Mutations in an antibody Fv modelled against a DUF3168 domain-containing protein

A tryptophan lies beside a run of threonines and acidic residues in a loop of the DUF3168 domain-containing protein from Nitratireductor. This loop, the neighbouring strands and the C-terminus formed the site addressed by an antibody Fv. All structures and all effects of mutation described here were inferred from computational predictions, not measured.

Target sequence: MLDAAFELQKAVFGALAADVALTGALGGAKLYDLAPARTAYPYVMFGPASAHDWSTDTEEGSEHFFTVNVWSNGKGRREALQLMDRIDTVLKGSSLPVAGHQLVNLRREGSEIRFDEDLIAYHGLMRFRAVIEPV

Starting Fv: VH: DVQLQESGPSLVKPSQTLSLTCSVTGDSIAKGSWSWIRKFPGNRLEYMGYVDYKGTTNYNPSLKSRISITRDTSKNQYYLDLNSVTTEDTATYYCANKQGNYWGQGTLVTVSA VL: DIVLTQSPATLSVTPGNSVSLSCRASQSVGRSLHWYQQKSHESPRLLIKYAEFLQSGIPSRFSGSGSGTDFTLSINSVETEDFGMYFCQQRKNGRTTFGGGTKLEIK

A model of the two together, with the target as the first chain:
Amino acid sequence: MLDAAFELQKAVFGALAADVALTGALGGAKLYDLAPARTAYPYVMFGPASAHDWSTDTEEGSEHFFTVNVWSNGKGRREALQLMDRIDTVLKGSSLPVAGHQLVNLRREGSEIRFDEDLIAYHGLMRFRAVIEPV
Amino acid sequence: DVQLQESGPSLVKPSQTLSLTCSVTGDSIAKGSWSWIRKFPGNRLEYMGYVDYKGTTNYNPSLKSRISITRDTSKNQYYLDLNSVTTEDTATYYCANKQGNYWGQGTLVTVSA
Amino acid sequence: DIVLTQSPATLSVTPGNSVSLSCRASQSVGRSLHWYQQKSHESPRLLIKYAEFLQSGIPSRFSGSGSGTDFTLSINSVETEDFGMYFCQQRKNGRTTFGGGTKLEIK
């Protein structure tokens, strides 16, 4: 049986990569687990993930937390906020085909945007929670 | 879009086997788990059992000696057989996926002499 | 088997008012408590999974809460299309059972 966390990441990547508005705003399919050195802004990078079993002896559901990171060197916050809003829209509206599993719920738990003075770029951090059950 | 539809006789005599078919369109039954549920007169729901993606079954213990749930992935159908029926088996029978997202329209089966 | 007791058996409400429906389990089901609506001549419709997760296409006036043995389905500002039967369901140990239902009817 494939790991639910792995299949979730593949489904999230697939949904974001398939969205024409998002990839157009990024200037291409600029979605990474680890962005290559010198990757041009803007881009999206997946952050750390964790999973927590809702173990009682009989519950098959699991809870997954993951982050999506937006990097933008626009003149202000607008580009980062627009990318974050589009990501939220795509993931909120998607049924996400998680192989061997069914998505019960996906919710954005929080977001923040900060200016990184070392990189001279805005960093948008989005935290998501997914609940998944096996088929 | 996944759709389920029950088919089979609406009248069955006591002591016979009740046999129903659920036809599934919009996705392959080989990748999911599929259930039968019935609703008695008086609005009581009873979960009868399911067959999972591996073909393994799980039955309500009260029915275990009489029930069989099978599938034919080449026809994208799964089936209910309930042996030795009595008038107490009169109900509306539903097929549904295990997770309860998709239901058939239901079919009334009356058990009467 | 785990017995789910729903109360009240019948709830009369004027559209626009809010209601809460109760489901109590004979033993803990953790979060494995799910809510269905069934209108006359229709199949059951899944509203909420795992006590609180509103399913796609279900209006936001529906919400669920609880864990263990005591669960609540709430409908904020009931609309005319909400009248019908409501059932809770548990799936602990793969031994799914349903509650006896609550009939929501117009006052």

Numbering is sequential along each chain. Antibody residues are marked heavy or light, and all others belong to the target. Each step was compared with the parent sequence, the best design up to that point.

1. Heavy Lys98→Asp seemed to diminish predicted affinity severely. The lysine, in CDR-H3, had formed a salt bridge with target Glu60, and the variant could not be placed reliably on the target. Reversing the charge presumably turned attraction into repulsion. The starting sequence remained the parent.

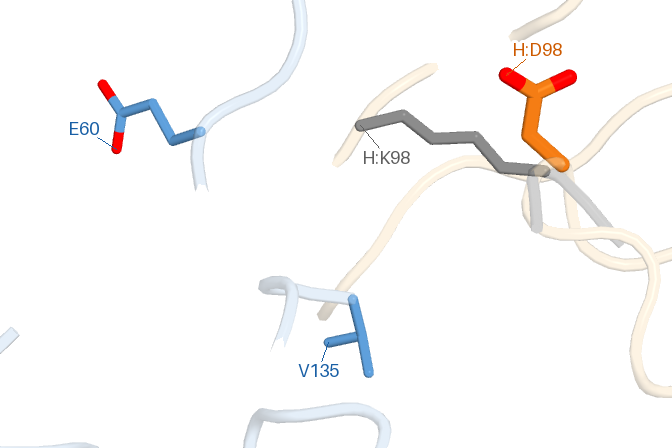
Heavy Lys98→Asp is shown with target Glu60 and Val135, the old side chain in gray, the new in orange and the target residues in blue. These views use one predicted model apiece and draw its polar contacts as dashes; the text goes by what most predictions agree on, which may be fewer bonds.

2. Light Arg31→Asn, compared with the parent sequence, was predicted to reduce affinity. Both residues lay against target Trp54, but the asparagine variant lost a backbone hydrogen bond from this CDR-L1 position to Glu59. It also escaped a like charge at Arg129 and gained salt bridges elsewhere, so the contacts did not readily explain the decline. Arginine was kept.

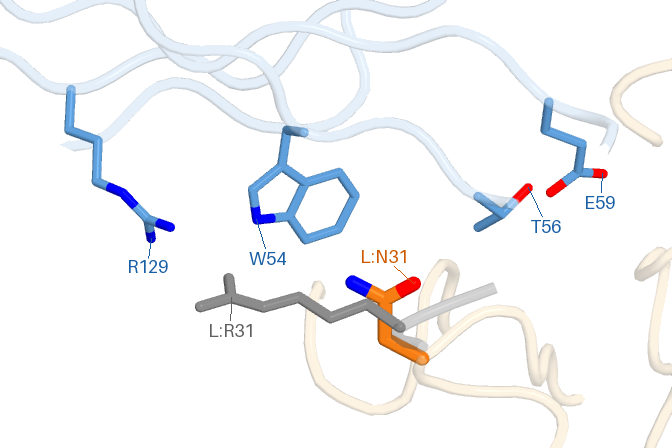
Light Arg31→Asn is shown with target Trp54, Thr56, Glu59 and Arg129.

3. Following light Gly30→Ser + Ser32→Gly + Arg95→Gln, modelled binding was enhanced. Light Gly30 had only grazed target Glu59, whereas the serine settled against Thr56 and Asp57 and hydrogen-bonded to the Asp57 backbone. Light position 32 stayed marginal, and light position 95 had no lasting contact. Light Ser28 and Val29 also engaged the loop, although hydrogen bonds to Gln102 were lost elsewhere. A closer fit of CDR-L1 may explain the gain, but no mutation could be credited alone. All three were carried forward.

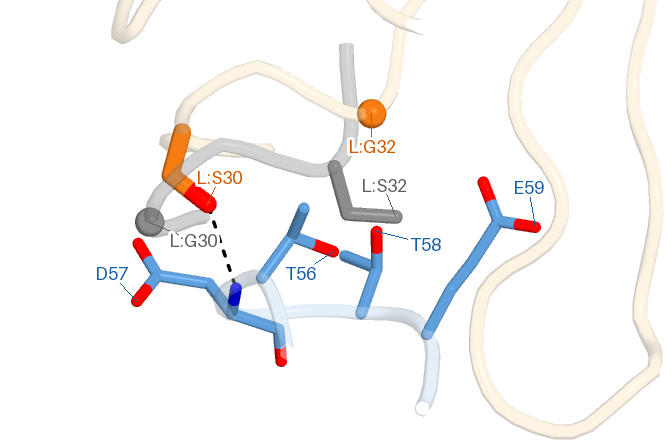
Light Gly30→Ser + Ser32→Gly are shown with target Thr56, Asp57, Thr58 and Glu59.

4. Light Lys49→Leu appeared to help predicted binding. This framework lysine had rested on target Val104 and formed a salt bridge with Glu133, and leucine kept only the former contact. Heavy Gln99 meanwhile moved off the C-terminus to hydrogen-bond with Glu133 and the Leu103 backbone. An aliphatic side chain probably suited the valine better, while Glu133 found another partner. The variant became the parent sequence.

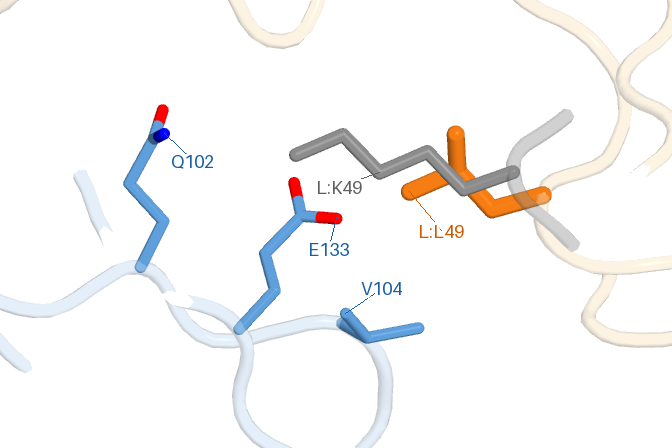
Light Lys49→Leu is shown with target Gln102, Val104 and Glu133.

5. Of the parent sequence and the heavy Lys98→Phe + light Val29→Ile + light Gly32→Lys variant, the better predicted binder was the parent, by far. In the parent, heavy Lys98 brushed target Pro134 and Val135, light Val29 met Thr58, and light Gly32 skirted the loop. The variant had no dependable binding mode. Added bulk may have crowded the interface, and all three mutations were discarded.

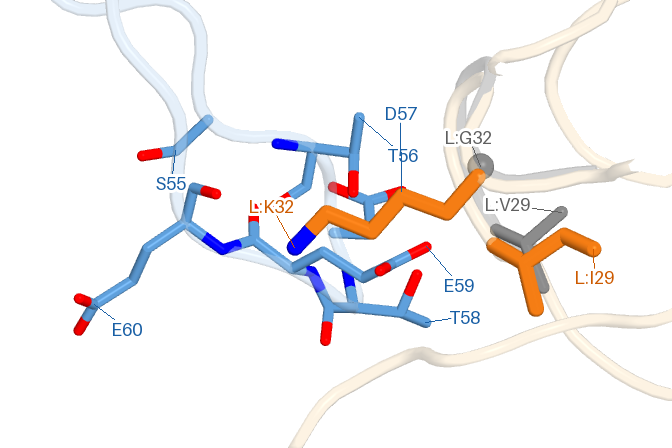
Light Gly32→Lys + Val29→Ile are laid onto the parent's pose, with target residues Ser55 to Glu60.

6. After heavy Gln99→Arg + light Ser30→Gly, the Fv was expected to hold the target more loosely than the parent did. The arginine preserved contacts with target Gln102 and Leu103 but lost the hydrogen bond to Glu133, despite its complementary charge. The glycine still hydrogen-bonded to Asp57 through its own backbone but lacked the serine's packing against Thr56 and Asp57. Either loss could have mattered, and neither mutation was kept.

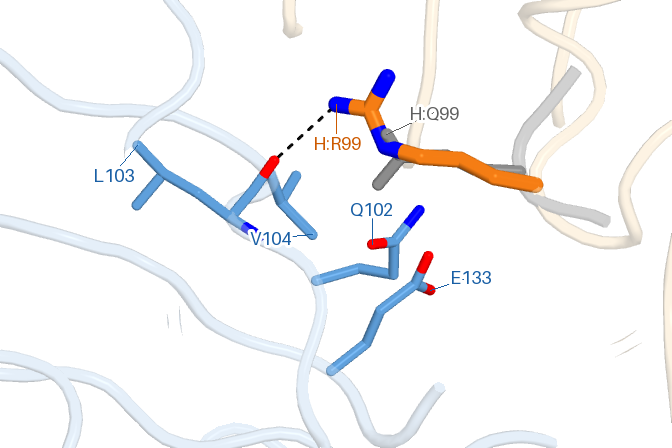
Heavy Gln99→Arg is shown with target Gln102, Leu103, Val104 and Glu133.

7. Heavy Tyr53→Ile + light Gln55→Met seemed to enhance predicted affinity. In CDR-H2, isoleucine lay against target Val135 as tyrosine had, while the methionine gave up the glutamine's faint contact with Val104. An aliphatic partner may suit the terminal valine, but the contacts offered little explanation and the mutations were not separated. Both entered the parent sequence.

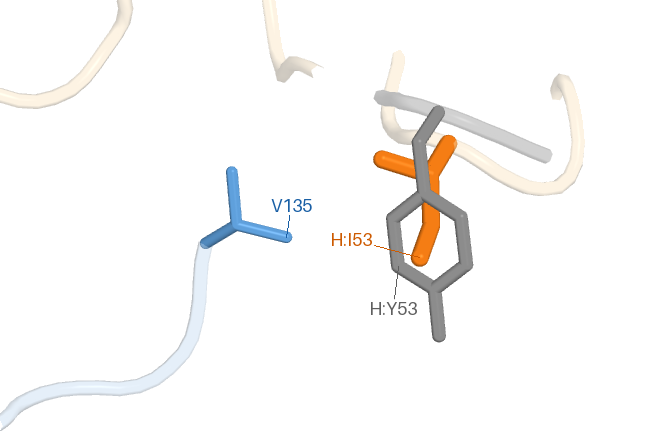
Heavy Tyr53→Ile is shown with target Val135.

8. Heavy Asn97→Asp + light Leu49→Phe + light Tyr50→Trp was predicted to reduce affinity sharply relative to the parent, and yielded no credible complex. Light Tyr50, in CDR-L2, had touched target Trp54, Thr56 and Val104 while hydrogen-bonding to Glu59 and Glu133. Tryptophan lacks its hydroxyl, and larger rings at both light positions may have fitted poorly. Heavy Asn97 had been only loosely near Gln102. The parent was retained.

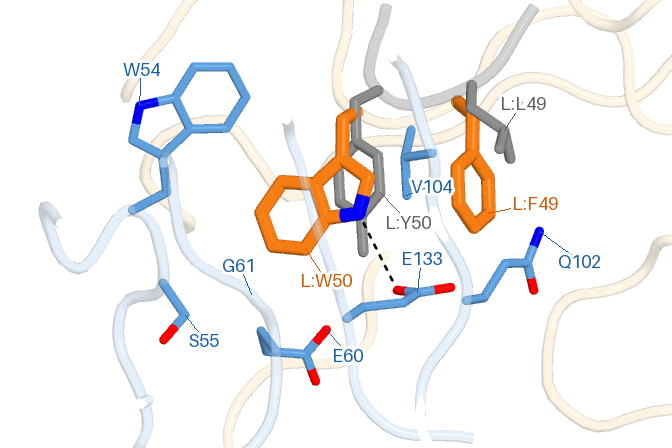
Light Tyr50→Trp + Leu49→Phe are shown with target residues including Trp54, Val104 and Glu133.

9. Following light Ser30→Lys + Gly32→Pro + Phe53→Tyr, computed binding was greatly reduced, and the Fv's position became uncertain. The mutations removed the serine that bonded to target Asp57, constrained the CDR-L1 backbone, and added a hydroxyl to the ring covering Trp54, Val104, Asn105 and Val131. Any of these could have been responsible, and none was adopted.

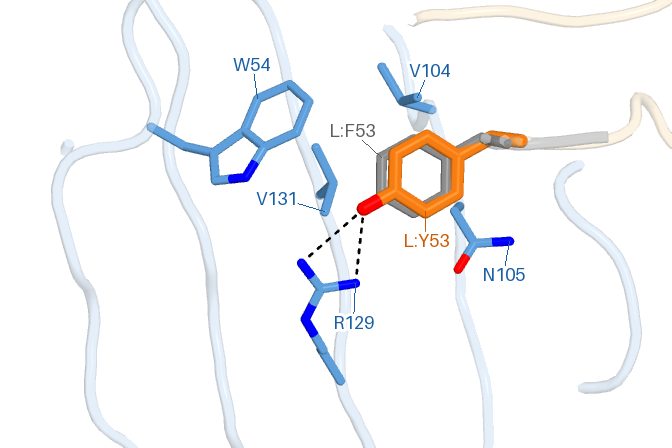
Light Phe53→Tyr is shown with target Trp54, Val104, Asn105, Arg129 and Val131.

10. Heavy Ser33→Met + light Ser30→Asn + light Arg31→Met appeared to hurt predicted binding badly, leaving no trustworthy structure. Methionine could not reproduce a serine hydroxyl's bond from CDR-H1 to the target Val135 backbone. The light mutations replaced residues facing Asp57 and Trp54, so both ends of the interface were probably disturbed. The parent stood.

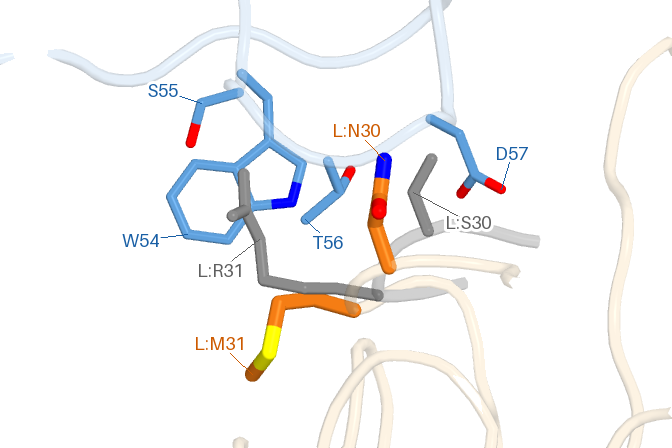
Light Ser30→Asn + Arg31→Met are shown with target Trp54, Ser55, Thr56 and Asp57.

11. Between the parent and the heavy Lys31→Leu + light Ser30→Phe + light Gly32→Gln variant, the predictions strongly favored the parent, which was kept. Heavy Lys31 had made only glancing contact with target Val135. The light mutations put large side chains where small ones had approached the polar loop, a plausible but unisolated reason why no stable placement emerged.

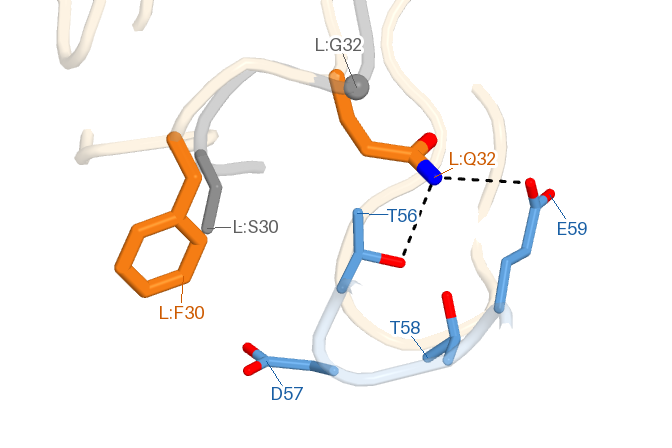
Light Gly32→Gln + Ser30→Phe are shown with target Thr56, Asp57, Thr58 and Glu59.

12. After light Phe53→His, the Fv was predicted to hold the target far more loosely. Histidine still reached target Trp54 and Val131 but no longer Val104 or Asn105, and contacts were also lost at Asp57, Leu103 and Val135. The smaller, more polar ring apparently covered this largely hydrophobic patch poorly. Phenylalanine was retained.

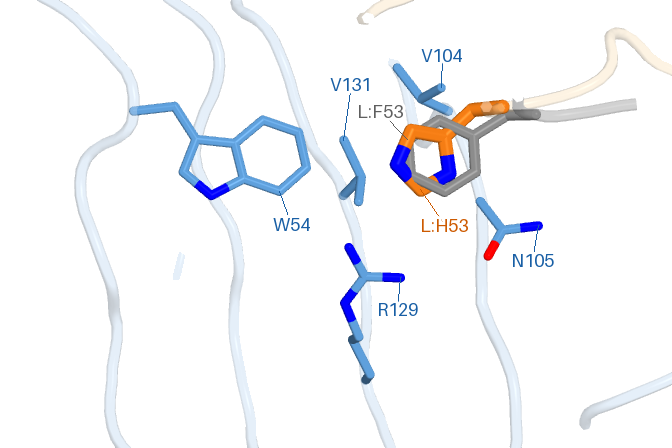
Light Phe53→His is shown with target Trp54, Val104, Asn105, Arg129 and Val131.

13. Heavy Ser33→Asn + light Leu49→Phe + light Tyr50→Ser seemed to diminish computed affinity drastically, and the complex could not be modelled with confidence. Serine retained a hydroxyl but probably lacked the reach to span target Trp54, Glu59 and Glu133. The accompanying changes, facing Val135 and Val104, could also have contributed. All were dropped.

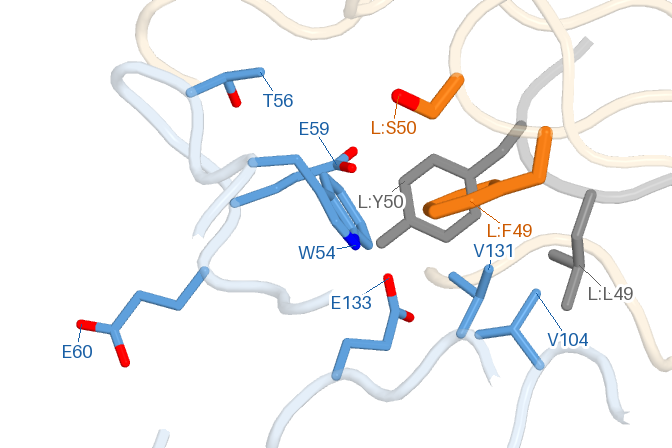
Light Tyr50→Ser + Leu49→Phe are shown with target residues including Trp54, Glu59, Val104 and Glu133.

14. Light Val29→His + Arg31→Leu + Phe53→Gln, set against the parent, was predicted to reduce affinity greatly. The Fv shifted: the histidine left target Thr58, and the leucine moved from Trp54 towards Gly61, Ser62 and Glu63. The glutamine hydrogen-bonded to Asn105 but lost Trp54 and Val131. New polar contacts apparently did not offset these losses or those at Asp57, and the parent was unchanged.

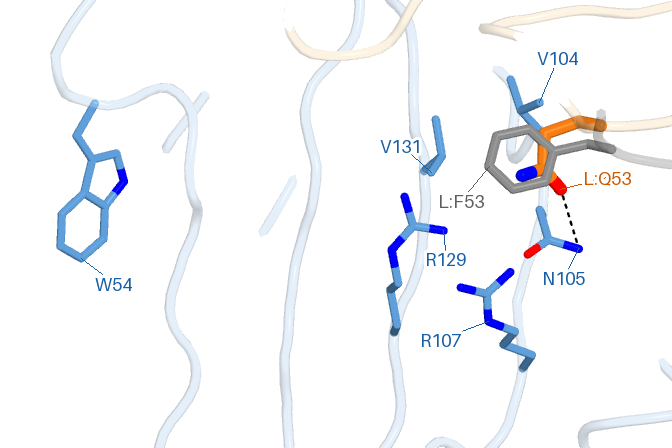
Light Phe53→Gln is shown with target residues including Trp54, Val104, Asn105 and Val131.

15. Following light Ser30→Asp, modelled binding was much reduced. The aspartate still lay against target Thr56 and Asp57 and bonded to the Asp57 backbone. However, the hydrogen bond to the Asp57 side chain gave way to a close pair of negative charges, and light Ser28 also lost its bond to that residue. Repulsion was the likely cause, and serine was kept.

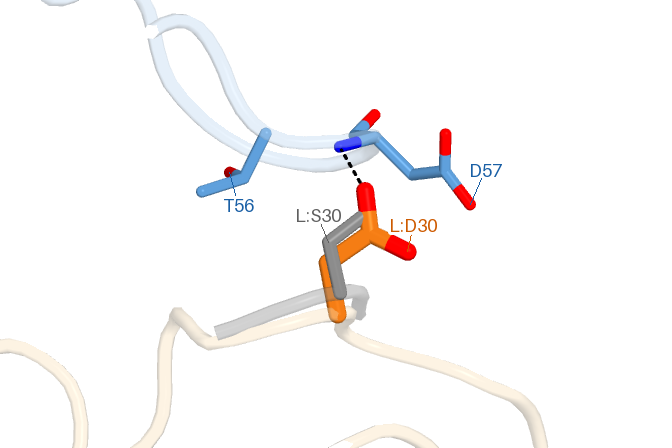
Light Ser30→Asp is shown with target Thr56 and Asp57.

16. Heavy Ile53→Leu appeared not to matter for predicted binding. Both isomers rested against target Val135, suggesting that this contact was indifferent to where the side chain branched. Isoleucine stayed in the parent.

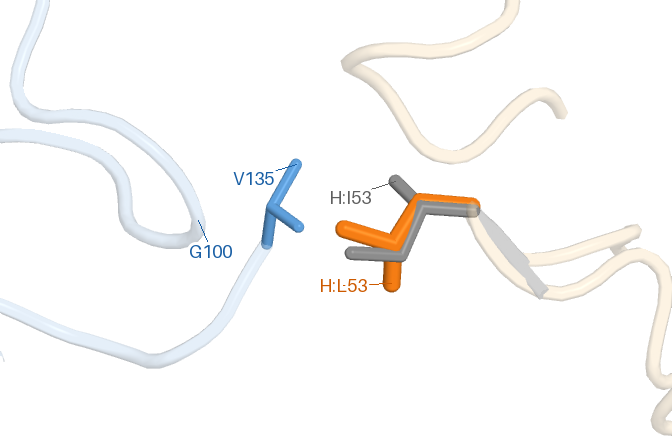
Heavy Ile53→Leu is shown with target Gly100 and Val135.

17. Of the parent and the light Gly32→Ala + Tyr50→Leu variant, the parent was by far the better predicted binder and was retained. No reliable arrangement was found for the variant. Leucine could not supply the tyrosine's hydrogen bonds to target Glu59 and Glu133, although a cost from the alanine's methyl group beside the loop could not be excluded.

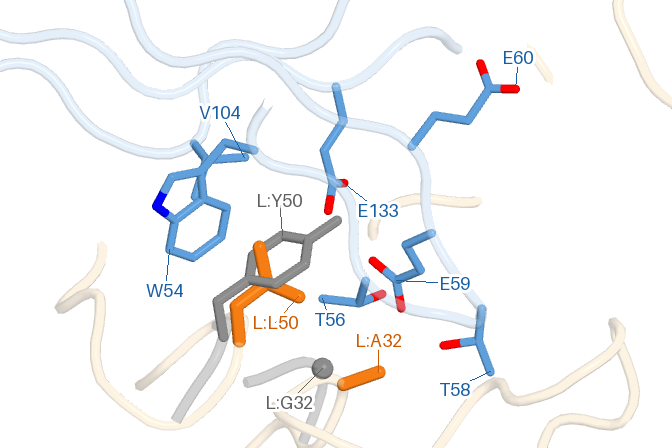
Light Tyr50→Leu + Gly32→Ala are shown with target residues including Trp54, Thr58, Glu59 and Glu133.

The best design overall arose at step 7 and combined heavy Tyr53→Ile with light Gly30→Ser + Ser32→Gly + Lys49→Leu + Gln55→Met + Arg95→Gln. Its interface was modelled with confidence, and it was predicted to bind far better than the starting Fv.

Final Fv: VH: DVQLQESGPSLVKPSQTLSLTCSVTGDSIAKGSWSWIRKFPGNRLEYMGYVDIKGTTNYNPSLKSRISITRDTSKNQYYLDLNSVTTEDTATYYCANKQGNYWGQGTLVTVSA VL: DIVLTQSPATLSVTPGNSVSLSCRASQSVSRGLHWYQQKSHESPRLLILYAEFLMSGIPSRFSGSGSGTDFTLSINSVETEDFGMYFCQQRKNGQTTFGGGTKLEIK

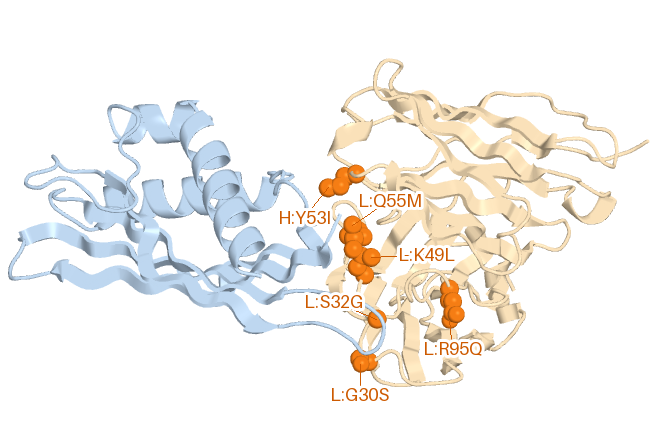
The final complex is shown with the target in pale blue, the Fv in pale orange and side chains differing from the start as orange spheres.

On the hydrophobic patch around target Trp54, Val104 and Val131, the predictions favored a nonpolar ring at light position 53 and leucine at light position 49, with light Arg31 against the tryptophan. Target Glu59 and Glu133 were served by light Tyr50 and Arg91, helped by light His34 and heavy Gln99 respectively. At target Asp57, they favored small, neutral hydrogen-bond donors, light Ser28 and Ser30. Target Val135 accepted isoleucine or leucine at heavy position 53, while heavy Ser33 and Lys98 bonded to its backbone.

The predictions most clearly disfavored negative charge at light position 30 or heavy position 98, and histidine in place of light Phe53. Replacing light Tyr50 or enlarging light Gly32 also always accompanied large predicted losses, but only alongside other mutations, so the case for preserving them was less certain.